# Fitting a minibinder to a STAS-like protein

A surface that mixes exposed hydrophobic side chains with amides, hydroxyls and charges poses a double problem: a partner must cover the greasy groups while replacing the hydrogen bonds that polar groups lose when water leaves. Here the surface belonged to a STAS-like domain-containing protein from an unclassified Mucilaginibacter, and the partner was a 94-residue minibinder. Binding was never measured; all structures and outcomes were computed predictions.

Target sequence: MSIKIVEVINSRNAMFHPDGLKLYTAIINELNNGAKKVQVDFSDIMVLTTQFLNASFGKLMMEKGMVYFYDKVDVISTDHLKTYNEKFNWVVDNIKNKDSYKPFLNMALS

Starting binder: SSEKKLKKAVEFVREVLKRILELIEKKKKEGKKSEDEIIDEAFFEALREFGLSPFGFDPDEPYLELFEPFFKNDELVEEFKKEFMEKLEKIFKR

Structure prediction before any mutation:
Amino acid sequence: MSIKIVEVINSRNAMFHPDGLKLYTAIINELNNGAKKVQVDFSDIMVLTTQFLNASFGKLMMEKGMVYFYDKVDVISTDHLKTYNEKFNWVVDNIKNKDSYKPFLNMALS
Amino acid sequence: SSEKKLKKAVEFVREVLKRILELIEKKKKEGKKSEDEIIDEAFFEALREFGLSPFGFDPDEPYLELFEPFFKNDELVEEFKKEFMEKLEKIFKR
């Protein structure tokens, strides 16, 4: 099953946390409907931030695990996004280092 | 109250977005990085300055409950996105 990001977020700018959540929800919905694998299509995306990826792929990885992510999600059409791999790797690294951010959470909650 | 939580969330989001735009302007004036790098770094740095996790949605971290009232309000989210993009385009003269 293929999910085209520009259609999910109605924008070519994959920048904002709430839009990353929309992509996450679209992926989960397809998987819950029985899809064995979901293609996520970056065609026509102009701007990509690590924050968008954290809210979409990062959220899925944290909730279901890395093995589940790689088994269920196939990322396509990223060649025009020259820094995509760097940003994806940053998302993975952030997950591995998530405990280093906990002091800042306490400040935001107080 | 739900109204108080929404107001607090809106005020906090406004300050974060304002800071992102300030960092983008500063980094653009430095003239050393691509638009793509500037935007991504500004988002990351601003979130860290405000003590926010880059994930924001860790099931064991209830921090998203602070922002959830805002994220559920599609009209406000789209309004803030539009305002941010208009300002961003002026910075890069697009």

In the starting model, binder helix 2 set D36 against target K87, D40 against target T50, and F43 against target M15 and F16. The following loop reached target N54 and N94, while helices 3 and 4 met target P18 and its neighbours. Each design was built on, and compared with, the best so far, called the current lead. Residues belong to the binder unless labelled as the target's.

## F55L and L88M

For the binder in complex with the target, F55L with L88M was a predicted affinity-enhancing change. In the loop, leucine kept phenylalanine's contacts with target N94 and K98 and added target N54, M62 and I95. On helix 4, M88 settled against target M15, which L88 had only grazed. Either improved fit could have contributed, and both swaps were carried forward.

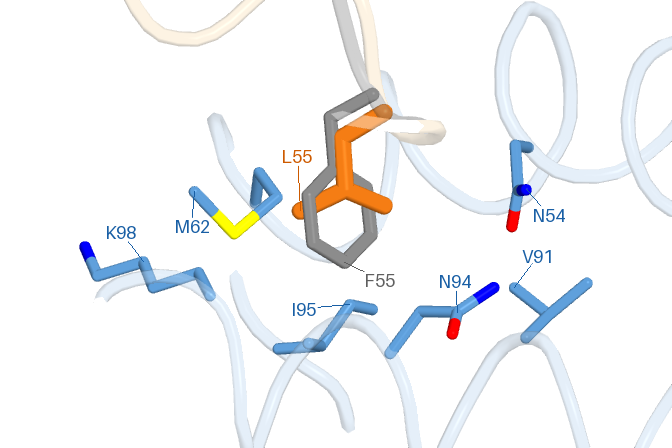
F55L among target N54, M62, N94, I95 and K98, with the old side chain gray, the new one orange and target residues blue. Throughout, dashed lines are the polar contacts of just the one model drawn; some don't hold up in repeat predictions, and the text doesn't count them.

## K8M, D36A and P54D

The model reported greatly impaired binding for K8M, D36A and P54D. Alanine removed helix 2's hydrogen bond to target T83 and D36's salt bridge to target K87, although D40 now paired with that lysine. Position 8 in helix 1 left target L109, loop position 54 lost its backbone hydrogen bond to target N54, and the binder shifted. The current lead stayed.

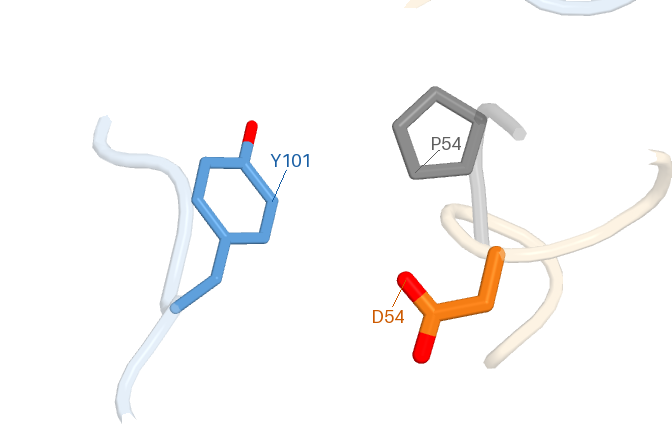
P54D beside target Y101, with the old binder laid onto the new pose.

## F43Y and L66F

For the F43Y and L66F variant, predicted affinity declined sharply. Y43 kept target Q51 but lost target M15 and F16, suggesting that a hydroxyl suited this hydrophobic patch poorly. On helix 3, F66 retained target L109 but not target L105. Neither swap was kept.

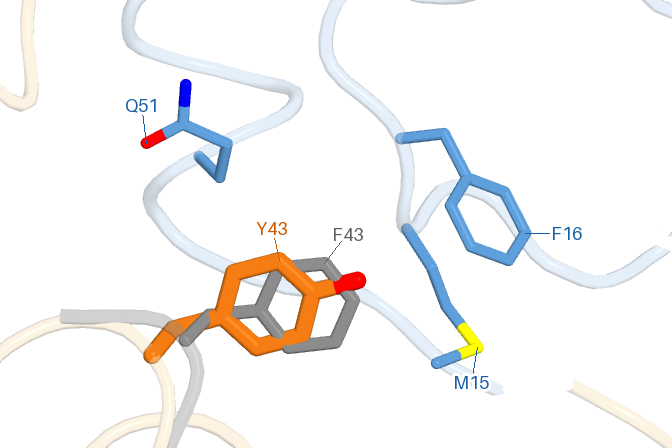
F43Y with target M15, F16 and Q51.

## F71E, D74W, E78K and M85V

Once F71E, D74W, E78K and M85V were introduced, the modelled interaction weakened greatly. Helix 3 lost the ring covering target H17, P18 and L21. On helix 4, charge reversal broke E78's salt bridge to target K22, W74 found no steady partner, and the shorter V85 scarcely reached target M15 and F16. All were discarded.

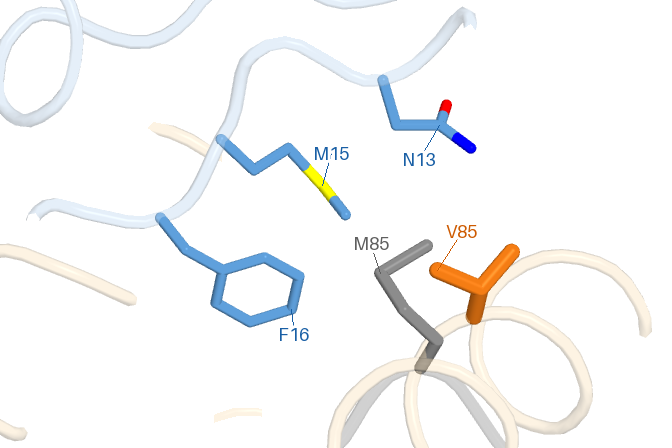
M85V with target N13, M15 and F16.

## D40Y and V77Y

After D40Y and V77Y, expected affinity was far lower, and the design was dropped. D40 had hydrogen-bonded to the backbone and side chain of target T50, while V77 on helix 4 had rested on target P18. Tyrosine may have been too bulky at either site, but the model could not place the binder reliably.

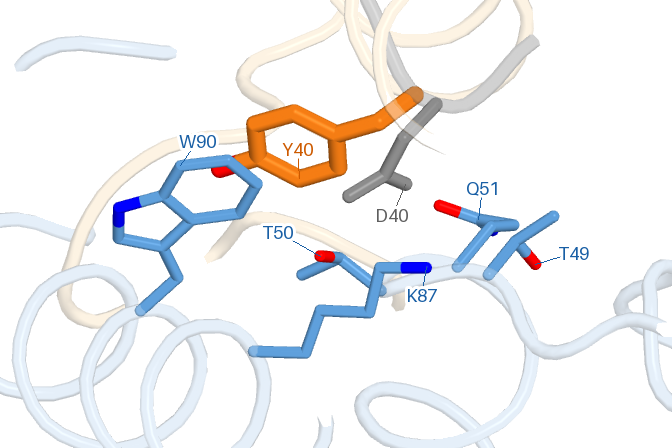
D40Y laid onto the earlier pose, near target T49, T50 and K87.

## D74E and K81D

In the D74E and K81D variant, predicted binding was far weaker than in the current lead, which stayed. Position 74 had hardly engaged the target, but K81 on the same helix had lain against target F16 and paired with target D19. Aspartate plausibly turned that attraction into repulsion; the binder docked differently, with D81 hydrogen-bonded to target S11.

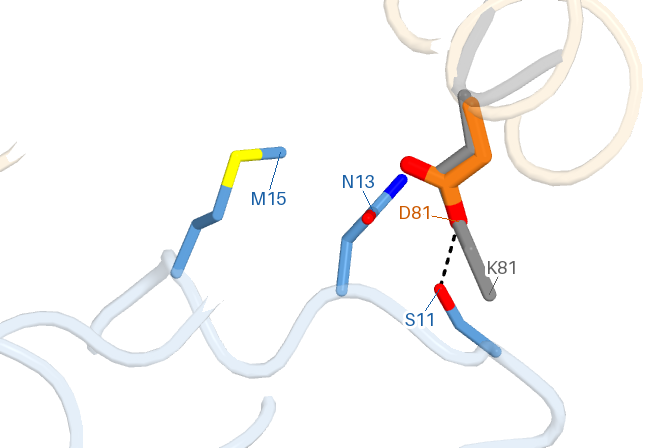
K81D near target S11, N13 and M15, with the old binder laid onto the new pose.

## F12Q, L55E and M85T

Together, F12Q, L55E and M85T were a predicted affinity-reducing change and were set aside. Each traded hydrophobic surface for polarity. Position 12 on helix 1 released target L105 and L109, and T85 only brushed target M15 and F16. E55 made a backbone hydrogen bond to target N54 but gave up target M62, I95 and K98.

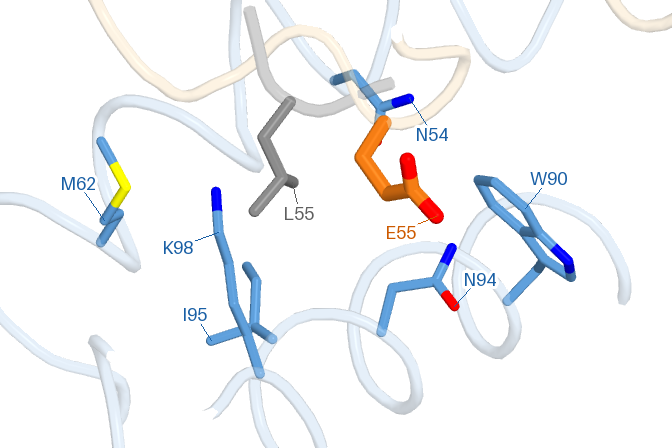
L55E with target N54, M62, N94, I95 and K98.

## P54F, F57L and M85F

Model output for P54F, F57L and M85F showed essentially unaltered binding. The loop exchanged partners as the binder shifted: F54 gained target N94 but lost the hydrogen bond to target N54, and L57 picked up target N94 and I95 as L55 released them. F85 still covered target M15 and F16. Gains apparently offset losses, and the current lead stood.

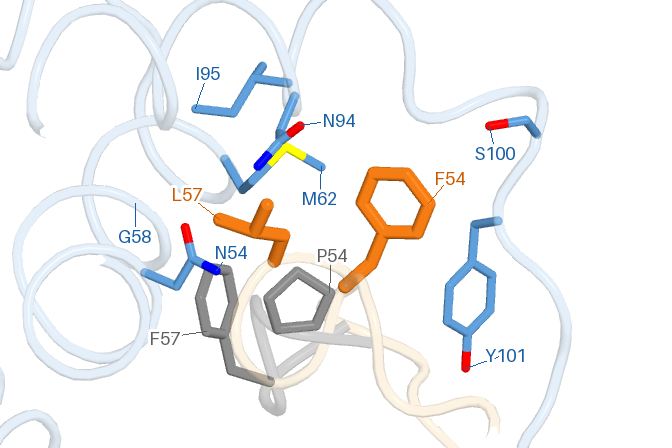
F57L and P54F near target N54, M62, N94 and Y101, with the old binder laid onto the new pose.

## F12A and D36E

For the F12A and D36E variant, computed affinity declined. The longer E36 preserved the bonds to target T83 and K87, whereas A12 no longer reached target L105 and L109. Lost hydrophobic contact seemed the likelier cause, though the swaps were not separated. Neither was retained.

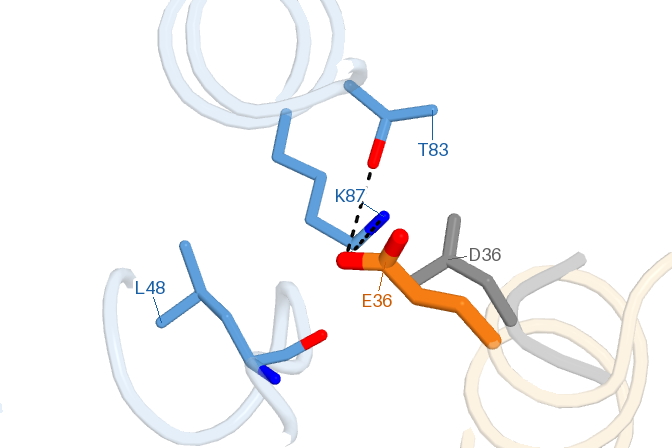
D36E with target L48, T83 and K87.

## P54T, L55Y, G56S and F84Y

Once P54T, L55Y, G56S and F84Y were introduced, the predicted interaction weakened. T54 added a hydrogen bond to target N94, and Y84 on helix 4 kept target M15 and F16. However, Y55 exchanged target N54, M62 and I95 for target Y101, and replacing glycine may have restricted the loop. The current lead remained.

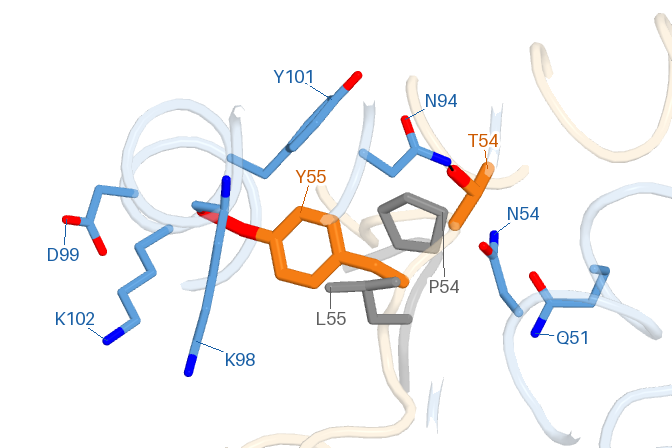
L55Y and P54T with target N54, N94, K98 and Y101.

## E61A and F71G

After E61A and F71G, modelled affinity was lower, so both were dropped. Loop position 61 lost target P103, and position 71 again uncovered target H17, P18 and L21. Glycine might also have loosened helix 3.

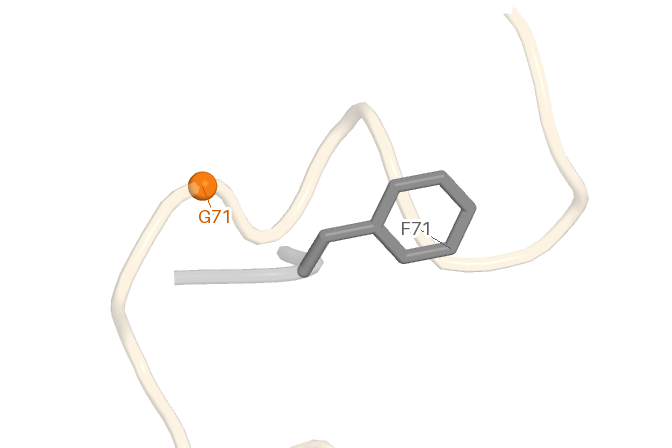
F71G with the old binder laid onto the new pose and no target residue near enough to draw.

## D36R, F44I, L55I and E61Y

In the D36R, F44I, L55I and E61Y variant, computed binding was far weaker than in the current lead, and no dependable arrangement emerged. Arginine put a positive charge where D36 had paired with target K87, a plausible repulsion. The effects of replacing the lightly engaged F44 on helix 2 and the two loop residues could not be disentangled. None was kept.

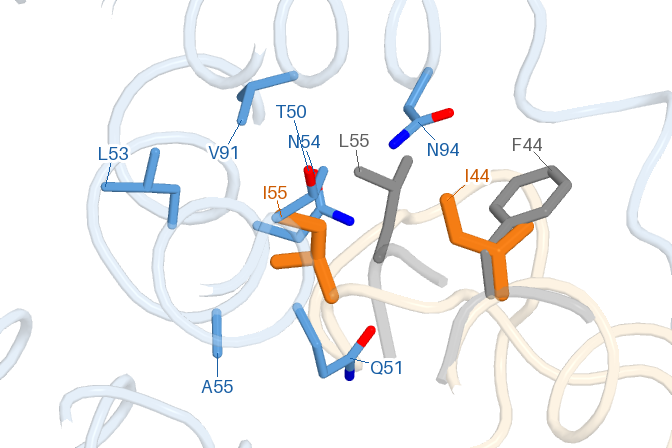
L55I and F44I laid onto the earlier pose, near target T50, Q51, N54 and N94.

## D40N and Y63N

D40N with Y63N was predicted to be a strongly affinity-reducing change and was discarded. The binder's placement became uncertain. Asparagine is close to aspartate in size, so the charge near target T50 and K87 may have mattered, but helix 3 also lost the ring that had touched target L105.

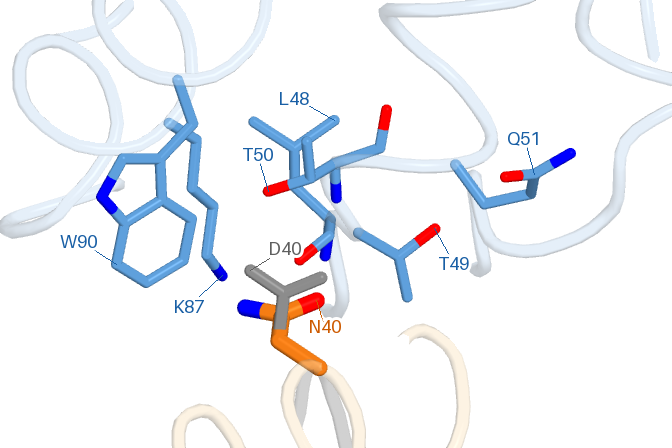
D40N laid onto the earlier pose, near target T49, T50 and K87.

## F43Y, G51E, L55Y and F57V

The model gave greatly impaired binding for F43Y, G51E, L55Y and F57V. In the loop, V57 kept its predecessor's partners and E51 leaned on target F104. Both tyrosines repeated earlier losses, Y43 leaving target M15 and F16, and Y55 leaving target N54, M62 and I95, which made them the likelier causes. The current lead held.

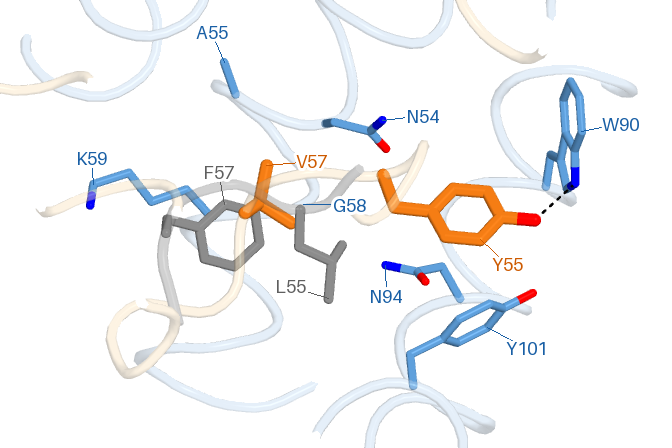
L55Y and F57V with target N54, K59, N94 and Y101.

## F44A and F50Y

For the F44A and F50Y variant, predicted affinity held about steady. Both helix 2 rings had been marginal in the current lead, F44 skimming target N94 and Y101, and F50 target F104 and L105. Their replacements made no lasting contact, apparently at little cost, and were not adopted.

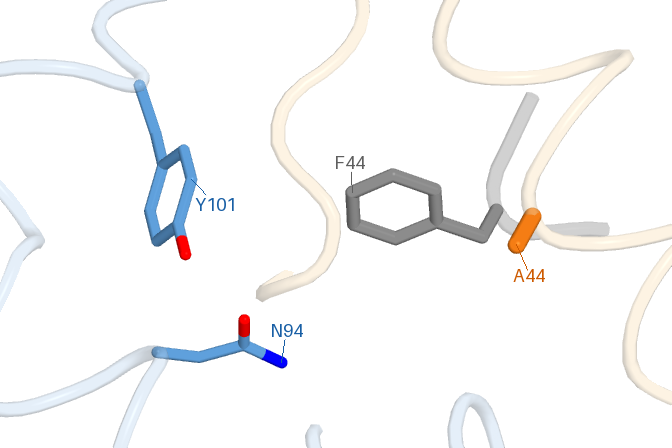
F44A with target N94 and Y101.

## D40V, F84D and M88Y

Once D40V, F84D and M88Y were introduced, the computed interaction weakened severely, leaving no trustworthy pose. Valine's side chain could not hydrogen-bond to target T50, D84 put a charge where a ring had covered target M15 and F16, and Y88 added bulk nearby. Any could have contributed, and all were dropped.

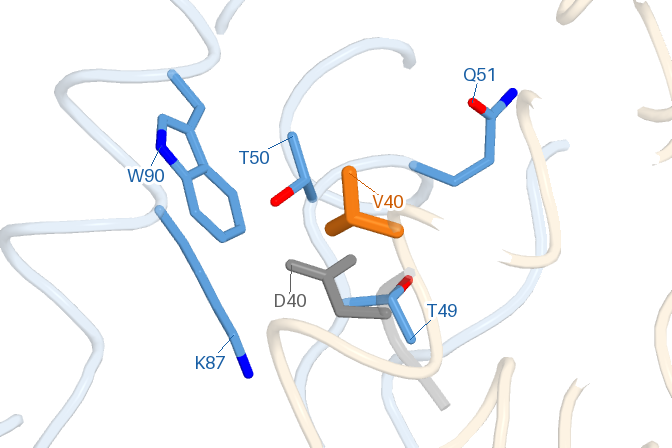
D40V laid onto the earlier pose, near target T49, T50 and K87.

## I39V, L47R and M85E

After I39V, L47R and M85E, predicted affinity was higher. The binder shifted, and on helix 2 the smaller V39 nestled against target M15 and V47, while R47 added a hydrogen bond to target Q51. E85 exchanged packing on target M15 and F16 for hydrogen bonds to target S11 and N13, a compensation that valine and threonine had not offered. The three swaps shared the credit and entered the current lead.

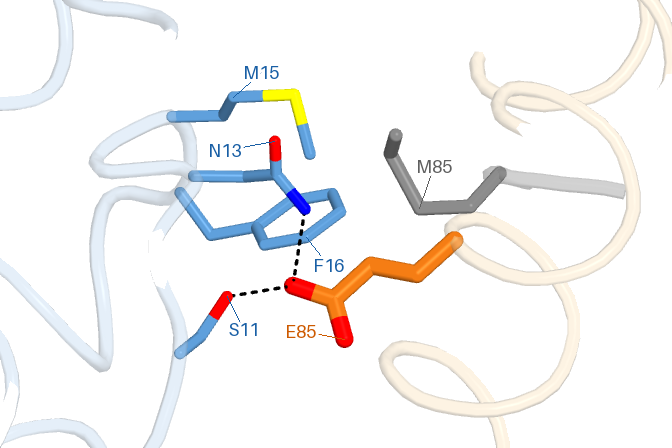
M85E with target S11, N13, M15 and F16.

## V10A, L17E, D58L and Y63A

In the V10A, L17E, D58L and Y63A variant, modelled binding was stronger than in the current lead, and all four were kept. Their own contacts did not explain this. On helix 1, position 10 remained out of contact and position 17 still only grazed target F16. Loop position 58 loosened from target M62, and position 63 left target L109. The benefit may have been indirect: L55 gained backbone hydrogen bonds to target T50 and Q51, although D40 lost its bond to the side chain of target T50.

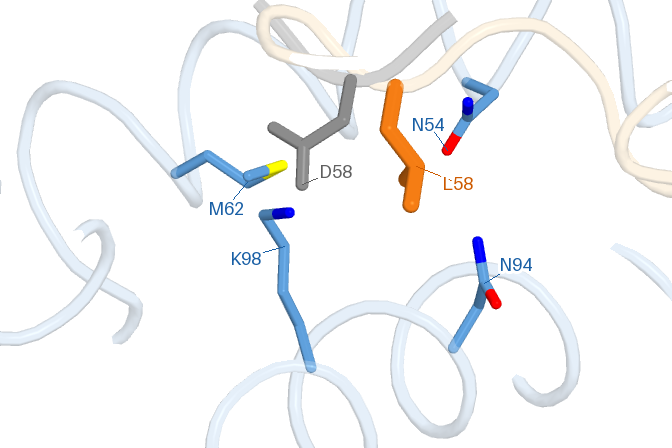
D58L with target N54, M62, N94 and K98.

## The resulting binder

This last design was the best overall, with a confidently modelled interface and far better predicted binding than the start. It carried V10A, L17E, I39V, L47R, F55L, D58L, Y63A, M85E and L88M.

Final binder: SSEKKLKKAAEFVREVEKRILELIEKKKKEGKKSEDEIVDEAFFEARREFGLSPLGFLPDEPALELFEPFFKNDELVEEFKKEFEEKMEKIFKR

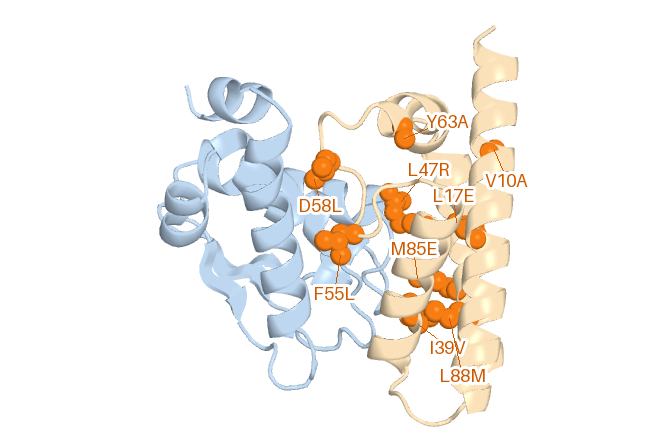
The final complex, with the target pale blue, the binder pale orange and side chains changed from the start as orange spheres.

## What the target asked of a binder

The predictions favored a hydrophobic centre bordered by matched polar groups, though every swap was tested alongside others. F43 and F84 covered target M15 and F16, helped by V39 and M88, while F71 covered target H17 and P18. Acids at 36 and 40 engaged target T83, K87 and T50, and E78 and K81 paired with target K22 and D19. The favored designs also had leucine at 55, arginine at 47 beside target Q51, and glutamate at 85 reaching target S11 and N13.

The predictions disfavored designs that removed the acid at 36 or 40, reversed the charge at 78 or 81, put tyrosine at 43 or 55, shortened 85 to valine or threonine, or stripped the ring from 12 or 71. Positions 44 and 50 tolerated change, as did 54 and 57 when both replacements were hydrophobic.